The starting design is a 67-residue helical minibinder. Its helices 1 and 4 lie against a patch made mostly of loops on a copper-binding protein from Rhodobacterales.

Target sequence: MTISTRRQFLQLATGLLAAPALIRSAHAAGHVRLPVTIQNFAFAPADVELGAGDFVVFTNADGAPHTATANDGFFDSGRLNQGDSFEVRMTDAGEFTYFCQFHPNMTGVIRVT

Starting design: SRNEERLEINLDLLRELMEKNGAAGALRSPAAADRAAASFSPDHRRQYESIRSSIAFNERKIAEARQ

The predicted pose of the binder on its target:
């Protein structure tokens, strides 16, 4: 029965063609929301890539306050206390460097294609 | 001022970090704190460097505003 069971699992996996159609419908309805965790005085991950119209969601996991502030002024979270989140939609292609205003050597980059 | 607020926040963070490492006595001077921090864990050294850099930045901005 092992071969028959594996064929049934492969047929169920092939039957997931409806699942790819569901995934395509979900992509048509929304954009990616990429998490960046602020912890141990660092942005994690510090270098991210996403498409125009996608979002970055910053969450502060540190007890210390932090910000995510773009060097060119494109976005600024303001003060994020522990557990606070900030969401930004990246509408324009380009490279957006940012930092923490409380700790300016904490830096990151968002690459938008 | 925003720089004074950020300075106070970072001074509090520094005290907390030094206490966590049993190095509160090193707060007597920047040089003593730097020497103590050389023996911290890599994570605590990163925190120390960020906090110390921020203190220096905010002190400079406060001094510039008084000129």
């Amino acid at each position: 029965m092992t071969i028959s069971t594996r064929r049934q699992f492969l047929q169920l996996a092939t039957g997931l063609l409806a699942a790819p159609a569901l995934i395509r419908s979900a992509h048509a309805a929304g954009h990616v929301r990429l998490p960046v965790t602020i912890q141990n005085f660092a942005f994690a991950p510090a270098d991210v890539e996403l498409g125009a119209g996608d979002f970055v969601v910053f969450t502060n996991a540190d007890g210390a306050p932090h910000t995510a502030t773009a060097n060119d002024g494109f976005f600024d979270s303001g003060r994020l206390n522990q557990g606070d989140s900030f969401e930004v939609r990246m509408t324009d292609a380009g490279e957006f460097t940012y930092f923490c205003q409380f700790h300016p050597n904490m830096t990151g980059v968002i690459r938008v294609t | 001022s925003r720089n004074e607020e950020r300075l106070e926040i970072n001074l509090d963070l520094l005290r907390e970090l030094m206490e966590k490492n049993g190095a509160a006595g090193a707060l007597r001077s920047p040089a003593a704190a730097d020497r103590a921090a050389a023996s911290f864990s890599p994570d605590h050294r990163r925190q120390y460097e960020s906090i110390r850099s921020s203190i220096a930045f905010n002190e400079r901005k406060i001094a510039e505003a008084r000129q």

On helix 1, R6 rests against the target's Q101 and F102, I9 against P65 and F102, and L13 against A64, while N10 hydrogen-bonds to H103 and the F102 backbone. On helix 4, D43, R46 and Q47 gather around the target's N40, Q47 and I51 lean on F41, and S50 and S54 hydrogen-bond to N105 and the F102 backbone, respectively.

Every structure and binding verdict here is computed, and none is measured. Each variant mutates the incumbent, the best design so far, and is compared with it.

Q: Which word fits the predicted binding of E5R/N10Q, stronger or weaker?

A: Much weaker. In the incumbent, E5 only grazes the target's R79, whereas N10 makes two hydrogen bonds. The variant cannot be placed reliably on the target. Glutamine may be too long to keep those bonds, and the new arginine may repel R79, but the two effects cannot be separated.

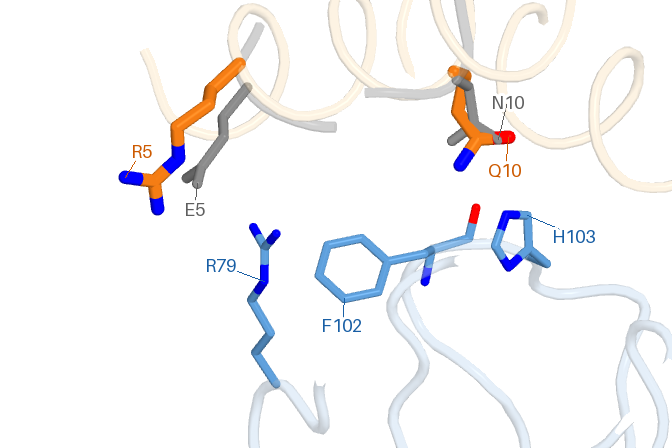
E5R/N10Q laid onto the earlier pose, with old side chains gray, new ones orange and the target's R79, F102 and H103 blue. Here and below, any dashes link polar atoms that lie close in one sampled model; the text goes by what most predictions agree on, which may be fewer bonds.

Q: Would Q47W hurt how this binder sticks to the target?

A: Yes, it is predicted to hurt. Q47 both hydrogen-bonds to the target's N40 and lies against F41. With tryptophan the docking becomes uncertain, perhaps because a rigid double ring cannot copy the slim amide's fit.

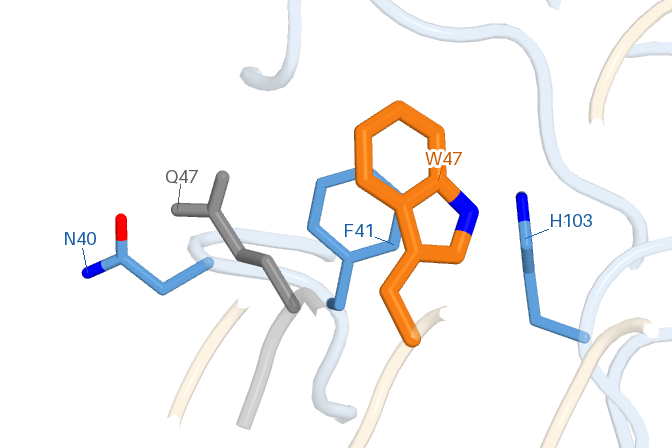
Q47W beside the target's N40, F41 and H103.

Q: How would you summarise the binding consequence of R6Q/R66Q?

A: Greatly reduced predicted binding. R6 lies along the target's Q101 and F102, while R66, at the end of helix 4, has no lasting contact. No dependable pose emerges. Lost cover over F102 is the likelier cause, though neither mutation is tested alone.

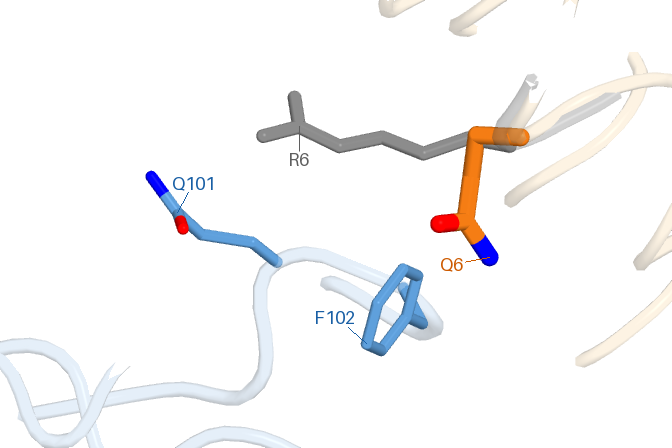
R6Q overlaid on the earlier pose, near the target's Q101 and F102.

Q: Is binding to the target diminished in the R46F variant?

A: Yes, the prediction is diminished binding. R46 rests against the target's N40, and with phenylalanine there the binder's placement is unclear. A stiff, nonpolar ring probably suits this polar spot less than a flexible arginine does.

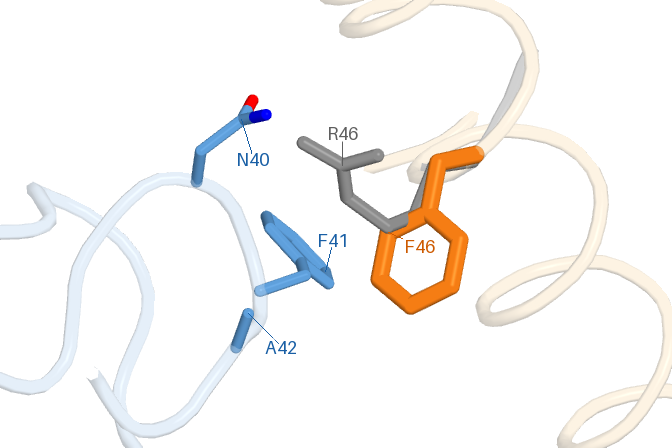
R46F with the target's N40, F41 and A42.

Q: Is this a worse binder after S50N than the incumbent is?

A: Yes, it is expected to bind worse. The S50 hydroxyl on helix 4 hydrogen-bonds to the target's N105. Asparagine can form such bonds too, yet the variant finds no convincing pose, so its extra size may be the trouble.

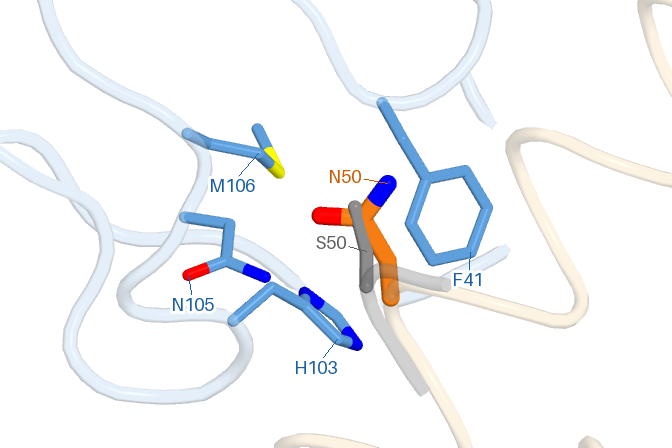
S50N among the target's F41, H103, N105 and M106.

Q: Could you tell me whether L13V/R46N loses or gains affinity relative to the incumbent?

A: It loses a great deal of predicted affinity. L13 touches the target's A64 and R46 touches N40, and once both are shortened the complex is poorly defined. Either replacement may fall short of its partner, and valine is also less comfortable in a helix than leucine.

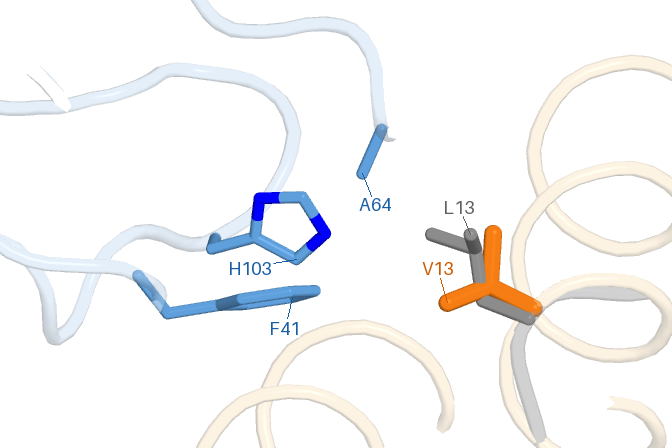
L13V set onto the earlier pose, with the target's F41, A64 and H103.

Q: Is the predicted binding of N58S stronger or weaker?

A: Much stronger, and N58S becomes the incumbent. Neither asparagine nor serine at this helix 4 position keeps contact with the target, so direct contacts do not explain the gain. Elsewhere, the binder's R6 and F57 both come to rest against the target's P104. The smaller residue may let the helices settle differently.

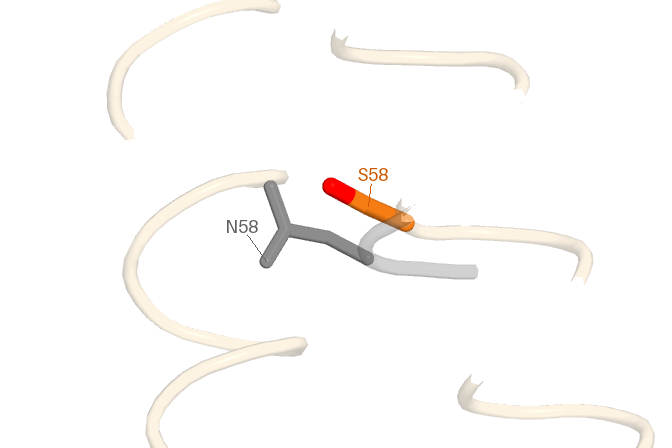
N58S, with no target residue close enough to be drawn.

Q: Would S50K/I51F hurt the binder's grip?

A: Yes, badly, according to the prediction. In the incumbent both residues sit against the target's F41, and S50 also bonds to N105. The variant has no trustworthy docking. Two larger side chains probably crowd F41, though either could be responsible.

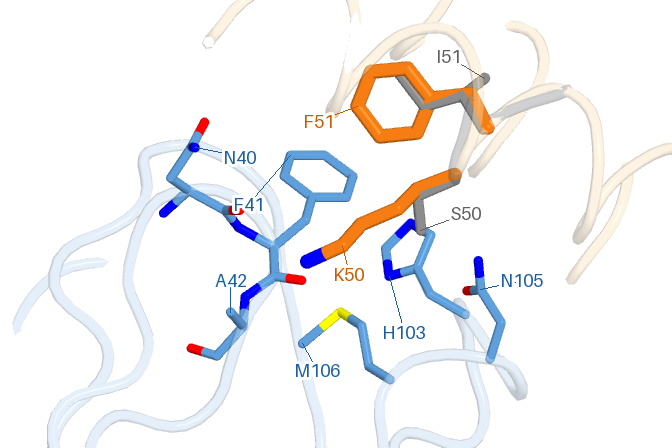
S50K/I51F superposed on the earlier pose, near the target's N40, F41, H103 and N105.

Q: In short, what does L13F do to binding?

A: It sharply reduces modelled binding. L13 fits against the target's small A64, and phenylalanine leaves the pose unresolved. Nonpolar character alone seems insufficient: leucine's size and shape appear to matter, which also fits the earlier variant carrying valine.

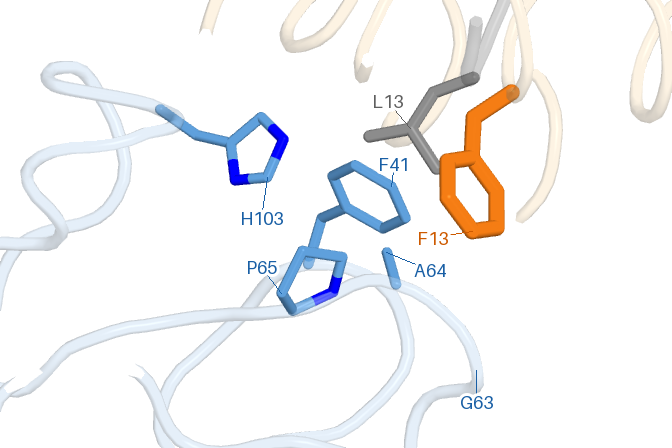
L13F near the target's F41, A64, P65 and H103.

Q: Is binding diminished in D43N/R46K?

A: Yes, predicted binding is diminished. N43 keeps the hydrogen bond and close contact that D43 has with the target's N40. K46, however, only brushes N40, F41 and A42, where arginine lies firmly against N40. That looser fit may account for the loss, although removing the charge at 43 could contribute.

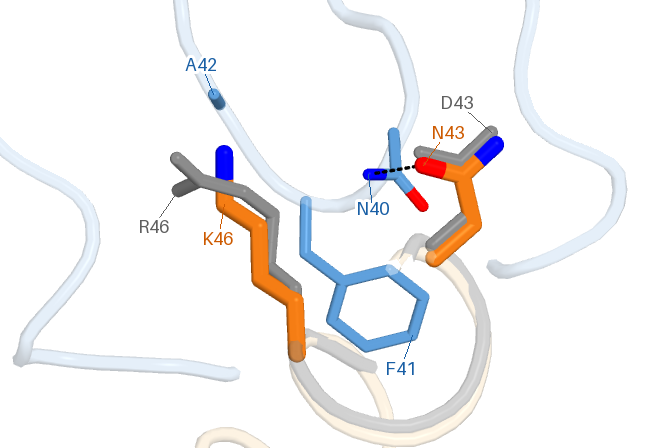
D43N/R46K facing the target's N40, F41 and A42.

Q: Does R6S/S54F make a worse binder than the incumbent?

A: Yes, it is computed to bind far worse. R6 now covers the target's F102 and P104, while S54 bonds to the F102 backbone and nestles against H103. The variant settles into no clear position. Serine at 6 may leave a gap, and phenylalanine at 54 may collide with the loop.

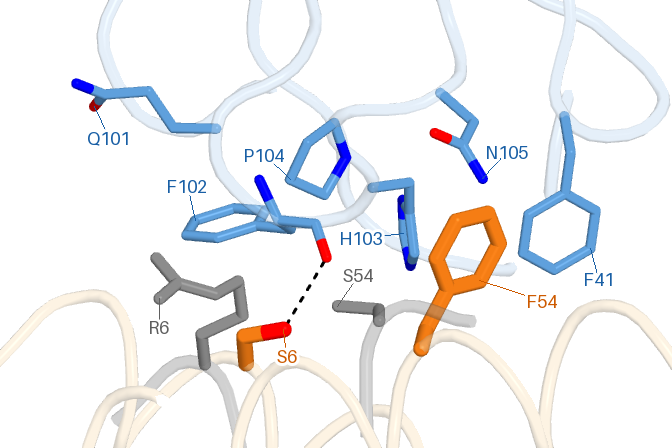
R6S/S54F along the target's loop from Q101 to N105.

Q: Would you kindly say whether R6I loses or gains affinity?

A: It gains a great deal of predicted affinity, and joins N58S in the incumbent. Arginine touches the target's F102 and P104, while isoleucine touches only F102, so the benefit probably lies in the quality of the contact. A compact hydrocarbon suits an aromatic ring and brings no charge to bury. The polar glutamine and serine tried earlier offer less nonpolar surface.

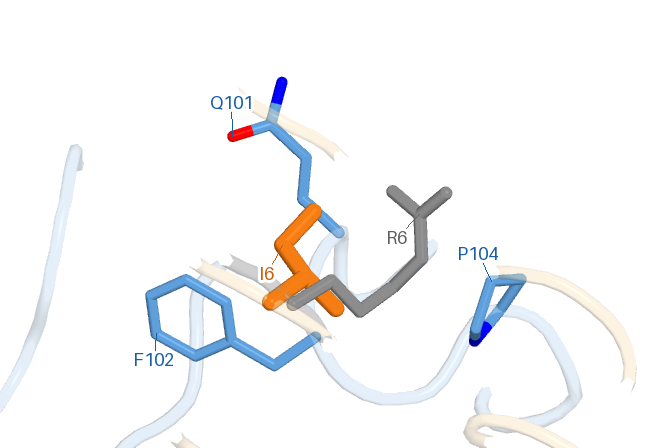
R6I with the target's Q101, F102 and P104.

Q: Stronger or weaker: which describes the predicted binding of N10K?

A: Weaker, by a wide margin. The N10 amide bonds to the target's H103 and F102 backbone, and with lysine no reliable complex appears. An amide can both donate and accept hydrogen bonds, whereas the longer, charged lysine only donates.

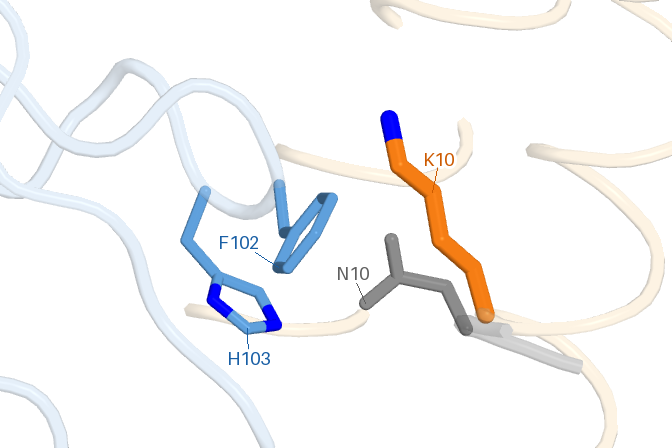
N10K placed on the earlier pose, by the target's F102 and H103.

Q: Would S53Q hurt how the binder holds on?

A: No, the prediction shows no real effect, and the incumbent stays. S53 on helix 4 has no steady partner, while glutamine reaches the target's N105 and hydrogen-bonds to it. Such a bond may simply replace one with water, gaining little.

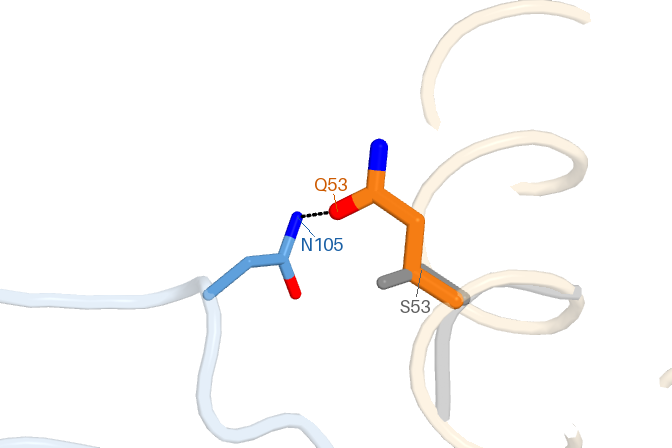
S53Q next to the target's N105.

Q: How would you sum up the effect of S53Y/S54A on binding?

A: Enhanced predicted binding, and both mutations enter the incumbent. Y53 lies against the target's P104 and N105, where serine had no lasting contact. A54 still touches H103 but gives up serine's bond to the F102 backbone, and the bond from S50 to N105 also disappears. Tyrosine's ring against proline, alanine's preference for helices, or both may outweigh those losses.

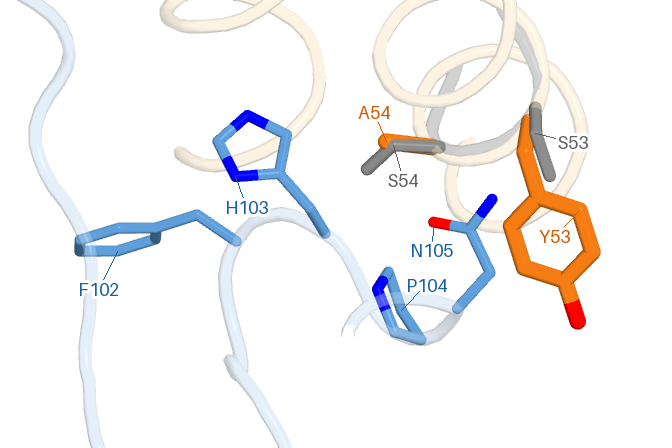
S53Y/S54A against the target's F102, H103, P104 and N105.

Q: Is binding to the target diminished in N10F?

A: Yes, it is predicted to be severely diminished. Phenylalanine cannot make either of N10's bonds, to the target's H103 or the F102 backbone, and the docking becomes doubtful. Together with the glutamine and lysine variants, this suggests that the site needs asparagine's short reach and polar tip.

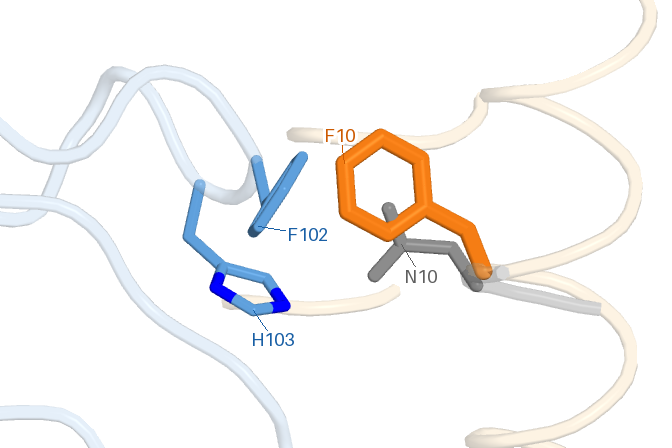
N10F laid over the earlier pose, beside the target's F102 and H103.

Q: Is this a worse binder after A54V than the incumbent is?

A: Yes, it is modelled to bind far worse. A54 sits against the target's H103, and valine leaves no credible pose. Serine and alanine both fit here, while variants with valine or phenylalanine fare poorly, so space is probably very tight.

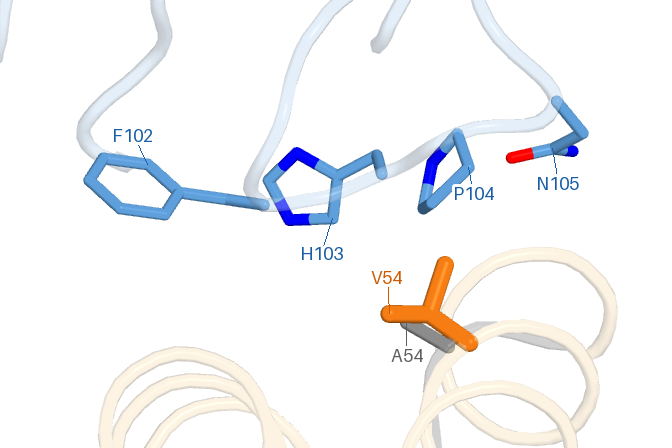
A54V near the target's F102, H103, P104 and N105.

The best design overall is R6I/S53Y/S54A/N58S. It is predicted to bind far better than the start, with a confidently modelled interface.

Final design: SRNEEILEINLDLLRELMEKNGAAGALRSPAAADRAAASFSPDHRRQYESIRYAIAFSERKIAEARQ

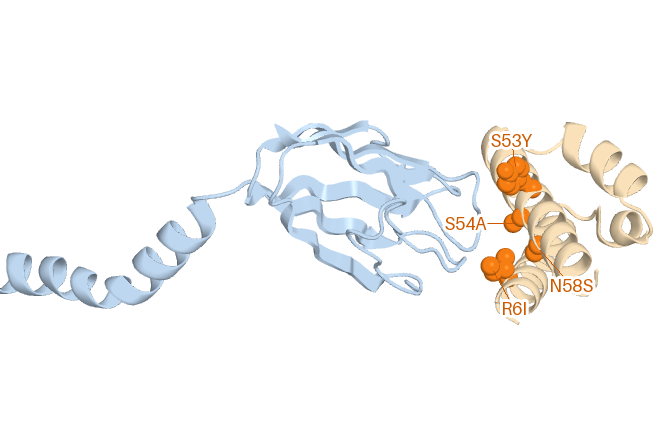
The whole final complex, with the target pale blue, the binder pale orange and the side chains that differ from the start as orange spheres.

For this target, the predictions favor nonpolar cover of the F102 to P104 loop, anchored by a few well-placed hydrogen bonds. On helix 1, they favor isoleucine at 6 alongside I9 against the target's F102, asparagine at 10 bonding to H103 and the F102 backbone, and leucine at 13 against F41 and A64. The binder's R2 adds a bond to Q101, though it is never varied.

On helix 4, they favor keeping D43 and Q47 bonded to the target's N40, with arginine retained at 46 and with Q47, S50 and I51 against F41. Y53 and F57 supply rings against P104, position 54 stays tiny beside H103, and serine at 58 seems to help indirectly. They disfavor replacing N10, resizing L13, and adding bulk at 47, 50 or 54, and an extra hydrogen bond alone does not promise a gain.